# Antibody changes against an HTH arsR-type domain-containing protein

Target, an HTH arsR-type domain-containing protein from Nitrososphaerota: MIPEQKIAELSNIFNALGNETRLKILLIASQNDRPLHIKAYARLLKKRYSAVYRHISILHRAGLVTIYEVGRSRVVALRKGLDIGTLIRALASVGIITDE

Starting antibody Fv, numbered sequentially along each chain: VH: EVKLEESGGGLVQPGGSMKLSCVASGFTFSDYEMNWVRQSPEKGLEWVAEIMSKEDGGGTHYAESVKGRFTISRDDSKSSVYLQMNNLRPEDTGIYYCTRENDVLIDYWGQGTLVTVSA VL: DIVLTQSPASLAVSLGQRATISCRASESVELAGLVALNWFQQKPGQPPKLLIYSASTLASGVPARFSGSGSGTDFSLNIHPMEEDDIAMYFCQQLLSLSLTFGGGTKLEIK

The structures and the effect of every sequence change are computed predictions, not measurements.

## 1. Light-chain Leu98Trp

What does a larger side chain do at this CDR-L3 position?

Result: The modelled interaction is about as strong as in the starting design, which remains the reference. Tryptophan lies against target His37 and Lys39 just as leucine does, so the extra bulk finds no new partner.

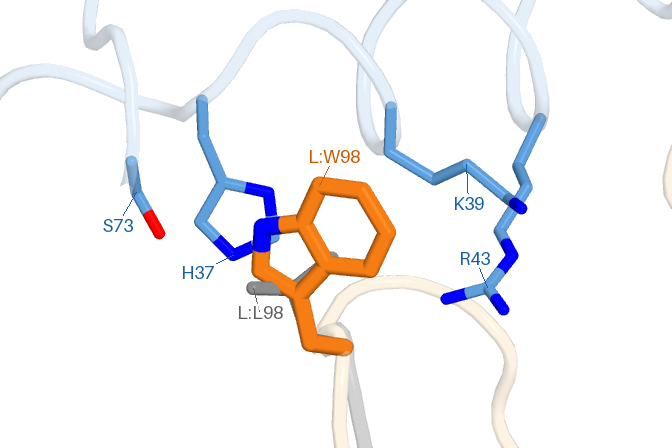
Light-chain Leu98Trp near target His37, Lys39 and Arg43, with the old side chain gray, the new one orange and target residues blue. Each close-up shows one of several predicted models, with close polar atoms joined by dashes; some don't hold up in repeat predictions, and the text doesn't count them.

## 2. Heavy-chain Asp103Gly

What happens when this CDR-H3 residue loses its side chain?

Result: Predicted binding hardly moves, and the reference stays. Aspartate only grazes target Lys46, and glycine only grazes target Lys47. Heavy-chain Val104 loses touch with target Ala42 at no evident cost.

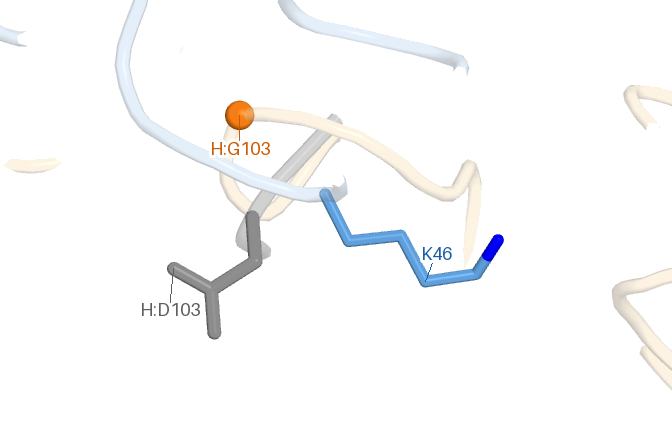
Heavy-chain Asp103Gly beside target Lys46.

## 3. Heavy-chain Asp103Arg

How does reversing the charge here affect the complex?

Result: The change is computed to be neutral and is not kept. Arginine rests against target Arg48, bringing like charges together, while heavy-chain Glu101 gains a salt bridge to target Arg43. These effects may offset each other.

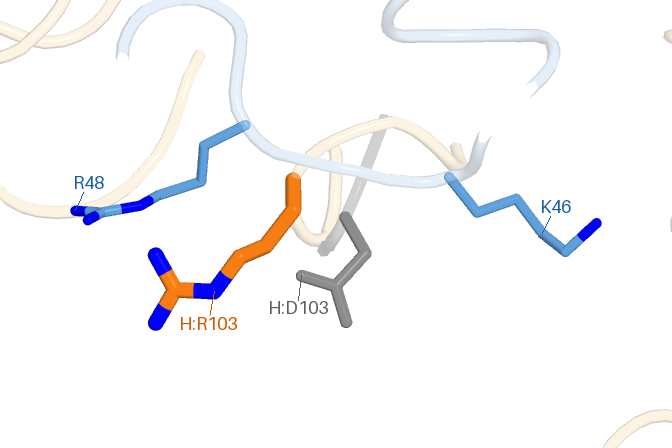
Heavy-chain Asp103Arg with target Lys46 and Arg48.

## 4. Heavy-chain Asp103Trp with light-chain Ser54Asp and Leu100Trp

What do two tryptophans and a relocated acid do together?

Result: Predicted stability is much the same, so the reference stands. Heavy-chain Trp103 lies along target Lys46, Lys47 and Arg48. In CDR-L2, light-chain Asp54 turns a hydrogen bond to target Lys46 into a salt bridge, and heavy-chain Glu101 pairs with target Arg43.

However, light-chain Trp100 only skims that arginine, heavy-chain Val104 and light-chain Leu95 no longer rest against it, and Val104 also leaves target Ala42. Gains and losses may cancel.

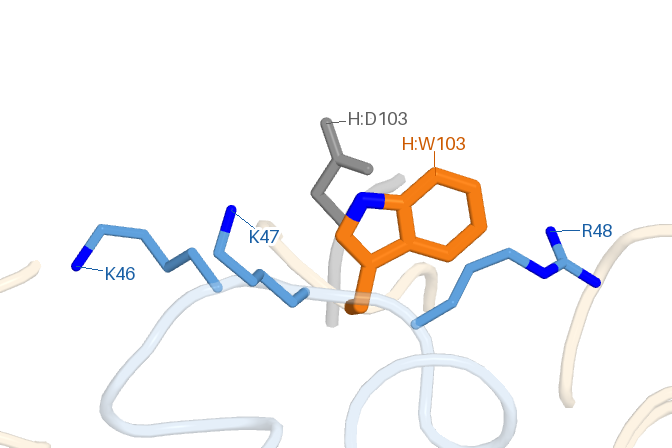
Heavy-chain Asp103Trp with target Lys46, Lys47 and Arg48.

## 5. Light-chain Gly33Arg

What is the effect of a long, basic side chain in CDR-L1?

Result: The modelled interaction is essentially unchanged, as is the reference. Neither glycine nor arginine makes a lasting target contact here. Elsewhere, heavy-chain Asp103 settles against target Arg48 without apparent benefit.

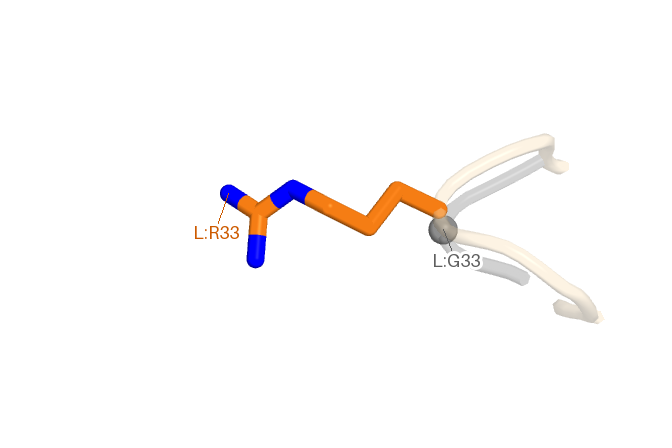
Light-chain Gly33Arg, with no target residue close enough to draw.

## 6. Heavy-chain Asp103Glu with light-chain Leu34Pro and Leu100Thr

What follows from lengthening an acid and replacing two leucines?

Result: The combination is predicted to weaken binding greatly and is dropped. The model cannot place this mutant reliably, so its contacts are unknown. In the reference, light-chain Leu34 covers target Ile28, Leu44 and Leu45, and light-chain Leu100 meets target Arg43.

Proline could both shrink the hydrophobic contact and distort CDR-L1. Since the other two positions have accepted substitutions, it is a plausible cause, though it is not tested alone.

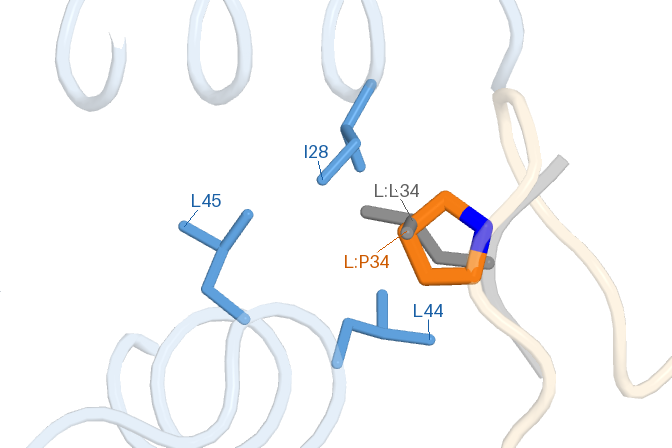
Light-chain Leu34Pro with target Ile28, Leu44 and Leu45.

## 7. Heavy-chain Asp56Tyr with light-chain Leu31Thr and Leu98Gly

How does the complex respond to changes in three separate loops?

Result: This mutant is predicted to destabilize the complex severely, and the reference stays. No dependable bound arrangement emerges. In the reference, heavy-chain Asp56 in CDR-H2 touches target Tyr49 and hydrogen-bonds to target Ser50. Light-chain Leu31 sits against target Ile28, Asn32, Leu36 and Leu44, and light-chain Leu98 against target His37 and Lys39.

Tyrosine may disrupt the hydrogen bonds, while threonine and glycine offer less nonpolar surface. The blame cannot be divided among them.

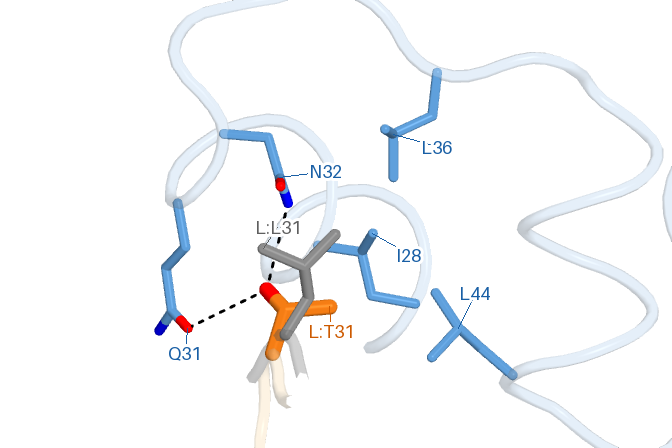
Light-chain Leu31Thr with target Ile28, Gln31, Asn32, Leu36 and Leu44.

## 8. Light-chain Val29Ile, Leu31Phe and Leu95Ile

What happens when three hydrophobic side chains change shape?

Result: Together they are predicted to strengthen binding, and this mutant becomes the reference. Light-chain Phe31 keeps leucine's contacts with target Ile28, Asn32, Leu36 and Leu44 and adds target Gln31. Light-chain Ile29 still only brushes target Leu44, and light-chain Ile95 still rests against target Arg43.

The broad ring may cover this largely nonpolar patch more fully, but no single change can be credited.

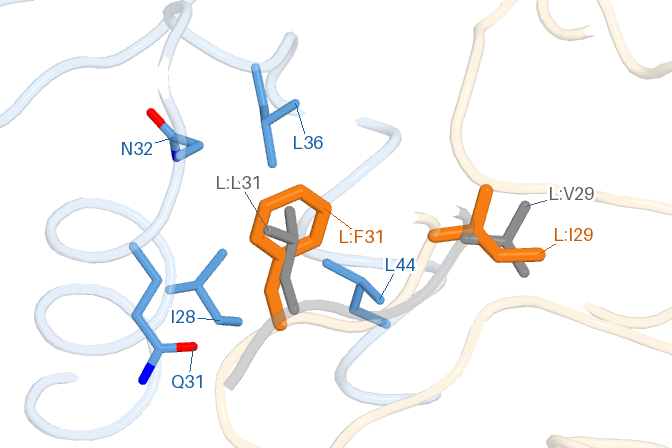
Light-chain Leu31Phe and Val29Ile with target Ile28, Gln31, Asn32, Leu36 and Leu44.

## 9. Light-chain Phe31Tyr

Does a hydroxyl on the new ring matter?

Result: Predicted binding stays level, so phenylalanine is retained. Tyrosine meets the same target residues, and light-chain Leu96 picks up target Ala40. Either ring seems to fit, with no evident role for the hydroxyl.

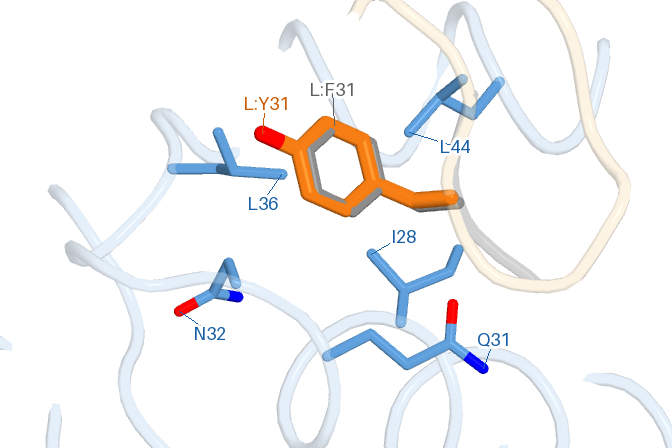
Light-chain Phe31Tyr with target Ile28, Gln31, Asn32, Leu36 and Leu44.

## 10. Light-chain Ser54Gln

What does a longer polar side chain do in CDR-L2?

Result: The computed effect is negligible, and the reference holds. Serine now makes only glancing contact with target Lys46. Glutamine skims both that lysine and target Leu44 without engaging either firmly.

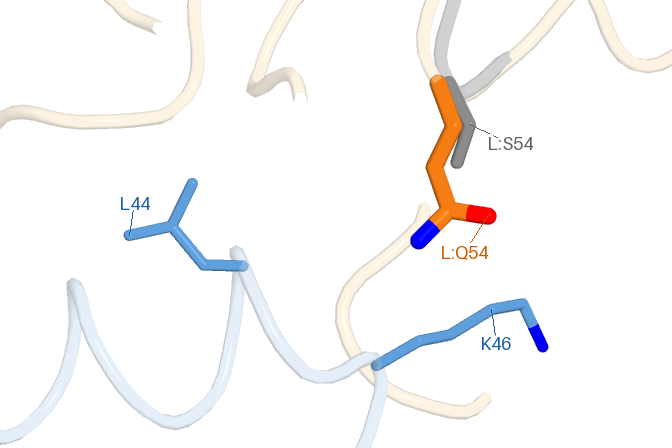
Light-chain Ser54Gln near target Leu44 and Lys46.

## 11. Heavy-chain Asp31Gly

What comes of removing an acid from CDR-H1?

Result: The complex is predicted to be about as stable as before, and the change is set aside. Aspartate and glycine both lie at the fringe of target Arg48, so there is no salt bridge to lose.

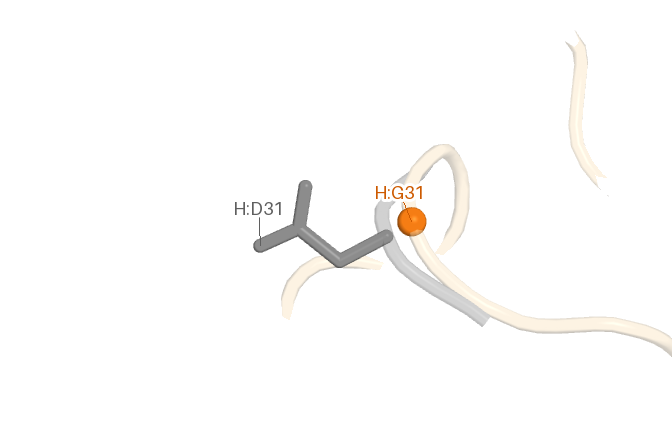
Heavy-chain Asp31Gly, with no target residue near enough to show.

## 12. Light-chain Leu100Val

How does shortening this CDR-L3 side chain play out?

Result: The modelled interaction holds steady, and leucine stays. It leans on target Arg43, which valine scarcely reaches, suggesting that this contact contributes little.

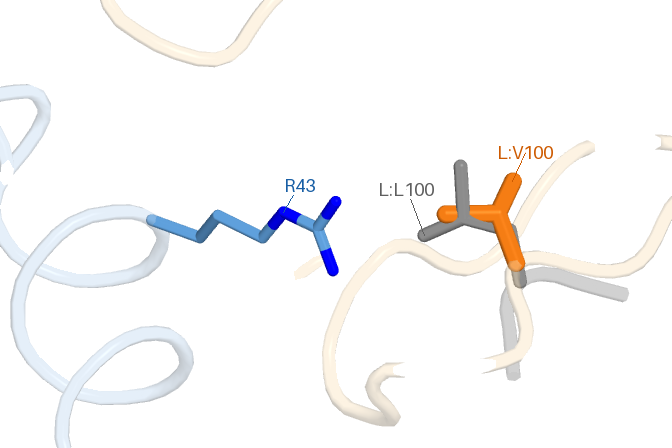
Light-chain Leu100Val beside target Arg43.

## 13. Heavy-chain Glu55Leu

What happens when a CDR-H2 acid becomes hydrophobic?

Result: The change is computed to make little difference and is not adopted. Glutamate's salt bridge to target Arg48 disappears, and leucine only brushes target Ser50. The bridge seems dispensable, perhaps because water competes for the charges.

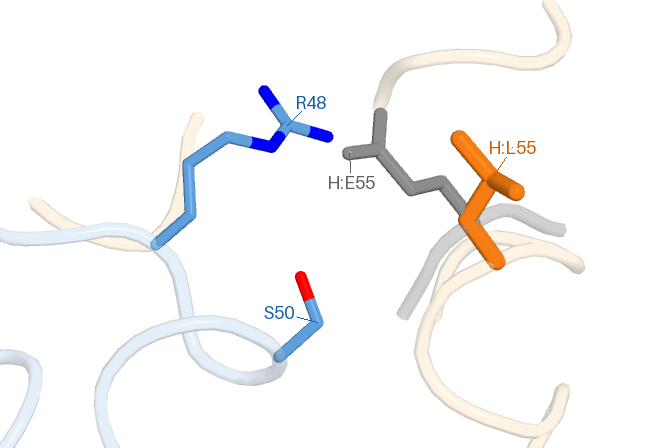
Heavy-chain Glu55Leu with target Arg48 and Ser50.

## 14. Light-chain Leu96Asp

What about the opposite swap, from hydrophobic to acidic, in CDR-L3?

Result: The modelled interaction gets far weaker, and the reference is kept. Leucine nestles against target Leu36 and Leu44, whereas the mutant's position on the target is too uncertain to read contacts from. Aspartate would probably lose that packing and put a charge against nonpolar side chains, a costly exchange even on a target rich in basic residues.

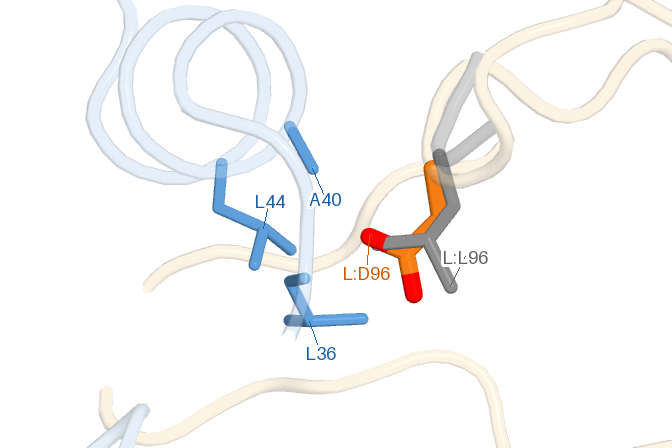
Light-chain Leu96Asp, laid onto the earlier design's pose, with target Leu36, Ala40 and Leu44.

## 15. Heavy-chain Val104His

What does a polar ring do at this CDR-H3 position?

Result: Histidine is computed to be favorable and enters the reference. It keeps valine's contacts with target Arg43 and Lys46, reaches target Ala42, and hydrogen-bonds to the backbone of target Ala42 and Lys47. Heavy-chain Glu55 also settles against target Arg48.

Valine's side chain cannot form hydrogen bonds, so adding them while preserving the packing probably explains the gain.

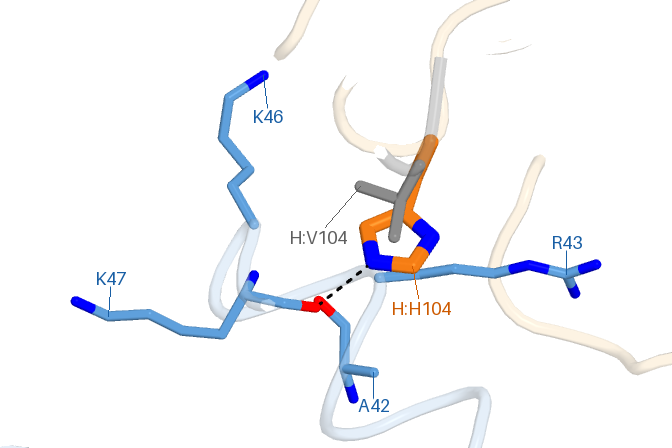
Heavy-chain Val104His with target Ala42, Arg43, Lys46 and Lys47.

## 16. Heavy-chain Asp56Glu

Does the length of this CDR-H2 acid matter?

Result: Predicted binding is little altered, and aspartate remains. In this reference it forms a salt bridge with target Arg48, touches target Tyr49, and hydrogen-bonds to the side chain and backbone of target Ser50.

Glutamate keeps the Ser50 bonds and trades packing against Tyr49 for a bond to its backbone. The salt bridge goes, as do heavy-chain Ser53's hydrogen bond and Glu55's packing with target Arg48. The bonds around Ser50 may therefore matter most.

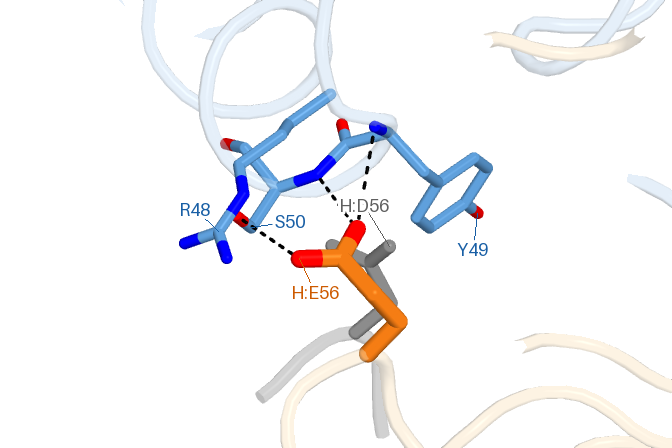
Heavy-chain Asp56Glu with target Arg48, Tyr49 and Ser50.

## 17. Heavy-chain Asp56Arg

And what does a positive charge do in the same place?

Result: Arginine is computed to be strongly unfavorable and is discarded. It loses aspartate's contacts, including the hydrogen bonds to target Ser50, and sits close to the like charge of target Arg48. Heavy-chain Met52 leaves target Tyr49, while heavy-chain Ser53 and Glu55 lose their hydrogen bond and packing with Arg48.

Glutamate gives up those same Arg48 contacts harmlessly, so the likelier causes are the lost grip on Tyr49 and Ser50 and the added repulsion.

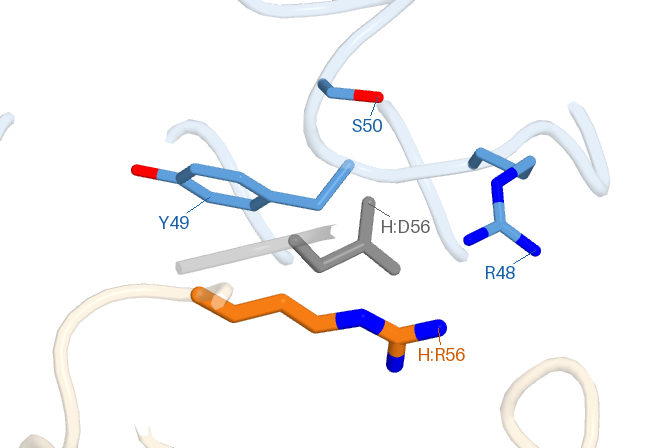
Heavy-chain Asp56Arg with target Arg48, Tyr49 and Ser50.

## 18. Heavy-chain Leu105Asp

How does an acid fare in place of this CDR-H3 leucine?

Result: The change is predicted to stabilize the complex and is carried forward. Leucine has no consistent target contact, whereas aspartate forms a salt bridge with target Lys46. Light-chain Tyr53 loses contact with that lysine, and light-chain Leu100 with target Arg43. The new charge pair appears to outweigh both losses.

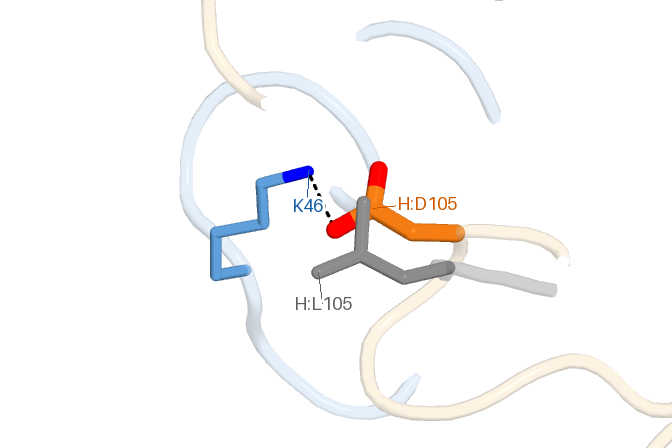
Heavy-chain Leu105Asp beside target Lys46.

## The final design

The best design combines light-chain Val29Ile, Leu31Phe and Leu95Ile with heavy-chain Val104His and Leu105Asp. It is predicted to bind far more strongly than the starting antibody, with a confidently modelled interface.

Final sequence: VH: EVKLEESGGGLVQPGGSMKLSCVASGFTFSDYEMNWVRQSPEKGLEWVAEIMSKEDGGGTHYAESVKGRFTISRDDSKSSVYLQMNNLRPEDTGIYYCTRENDHDIDYWGQGTLVTVSA VL: DIVLTQSPASLAVSLGQRATISCRASESIEFAGLVALNWFQQKPGQPPKLLIYSASTLASGVPARFSGSGSGTDFSLNIHPMEEDDIAMYFCQQILSLSLTFGGGTKLEIK

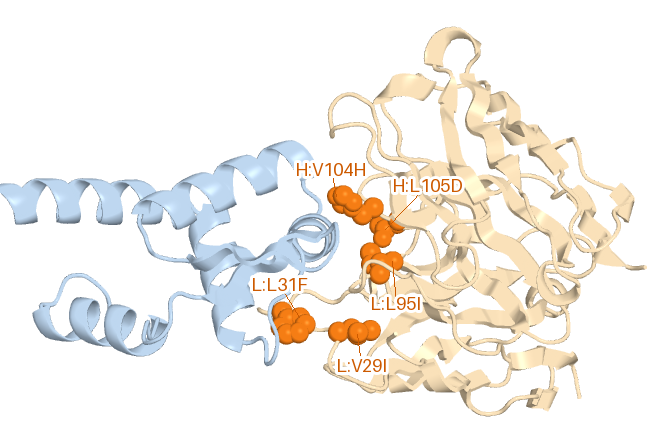
The whole final complex, with the target pale blue, the binder pale orange and side chains that differ from the start shown as orange spheres.

## What this target wants from a binder

The predictions favor hydrophobic cover for target Ile28, Leu36, Leu44 and Leu45. Light-chain Leu34 and Leu96 supply it, together with position 31, where phenylalanine and tyrosine serve about equally.

Along the target's basic stretch, they favor precisely placed polar groups: heavy-chain His104 for the backbone of target Ala42 and Lys47, heavy-chain Asp105 for target Lys46, and either acid at heavy-chain 56 for target Ser50. Heavy-chain Glu33 and Glu50 pair with target Lys39, and Glu50 also with target Arg43, though neither acid is varied here.

The changes tried at heavy-chain 31, 55 and 103 and light-chain 33, 54, 98 and 100 show little predicted effect when made singly, so an extra contact is not always a gain. The predictions argue against aspartate at light-chain 96 and arginine at heavy-chain 56. Proline at light-chain 34 and threonine at light-chain 31 also warrant caution, although each appears only alongside other changes.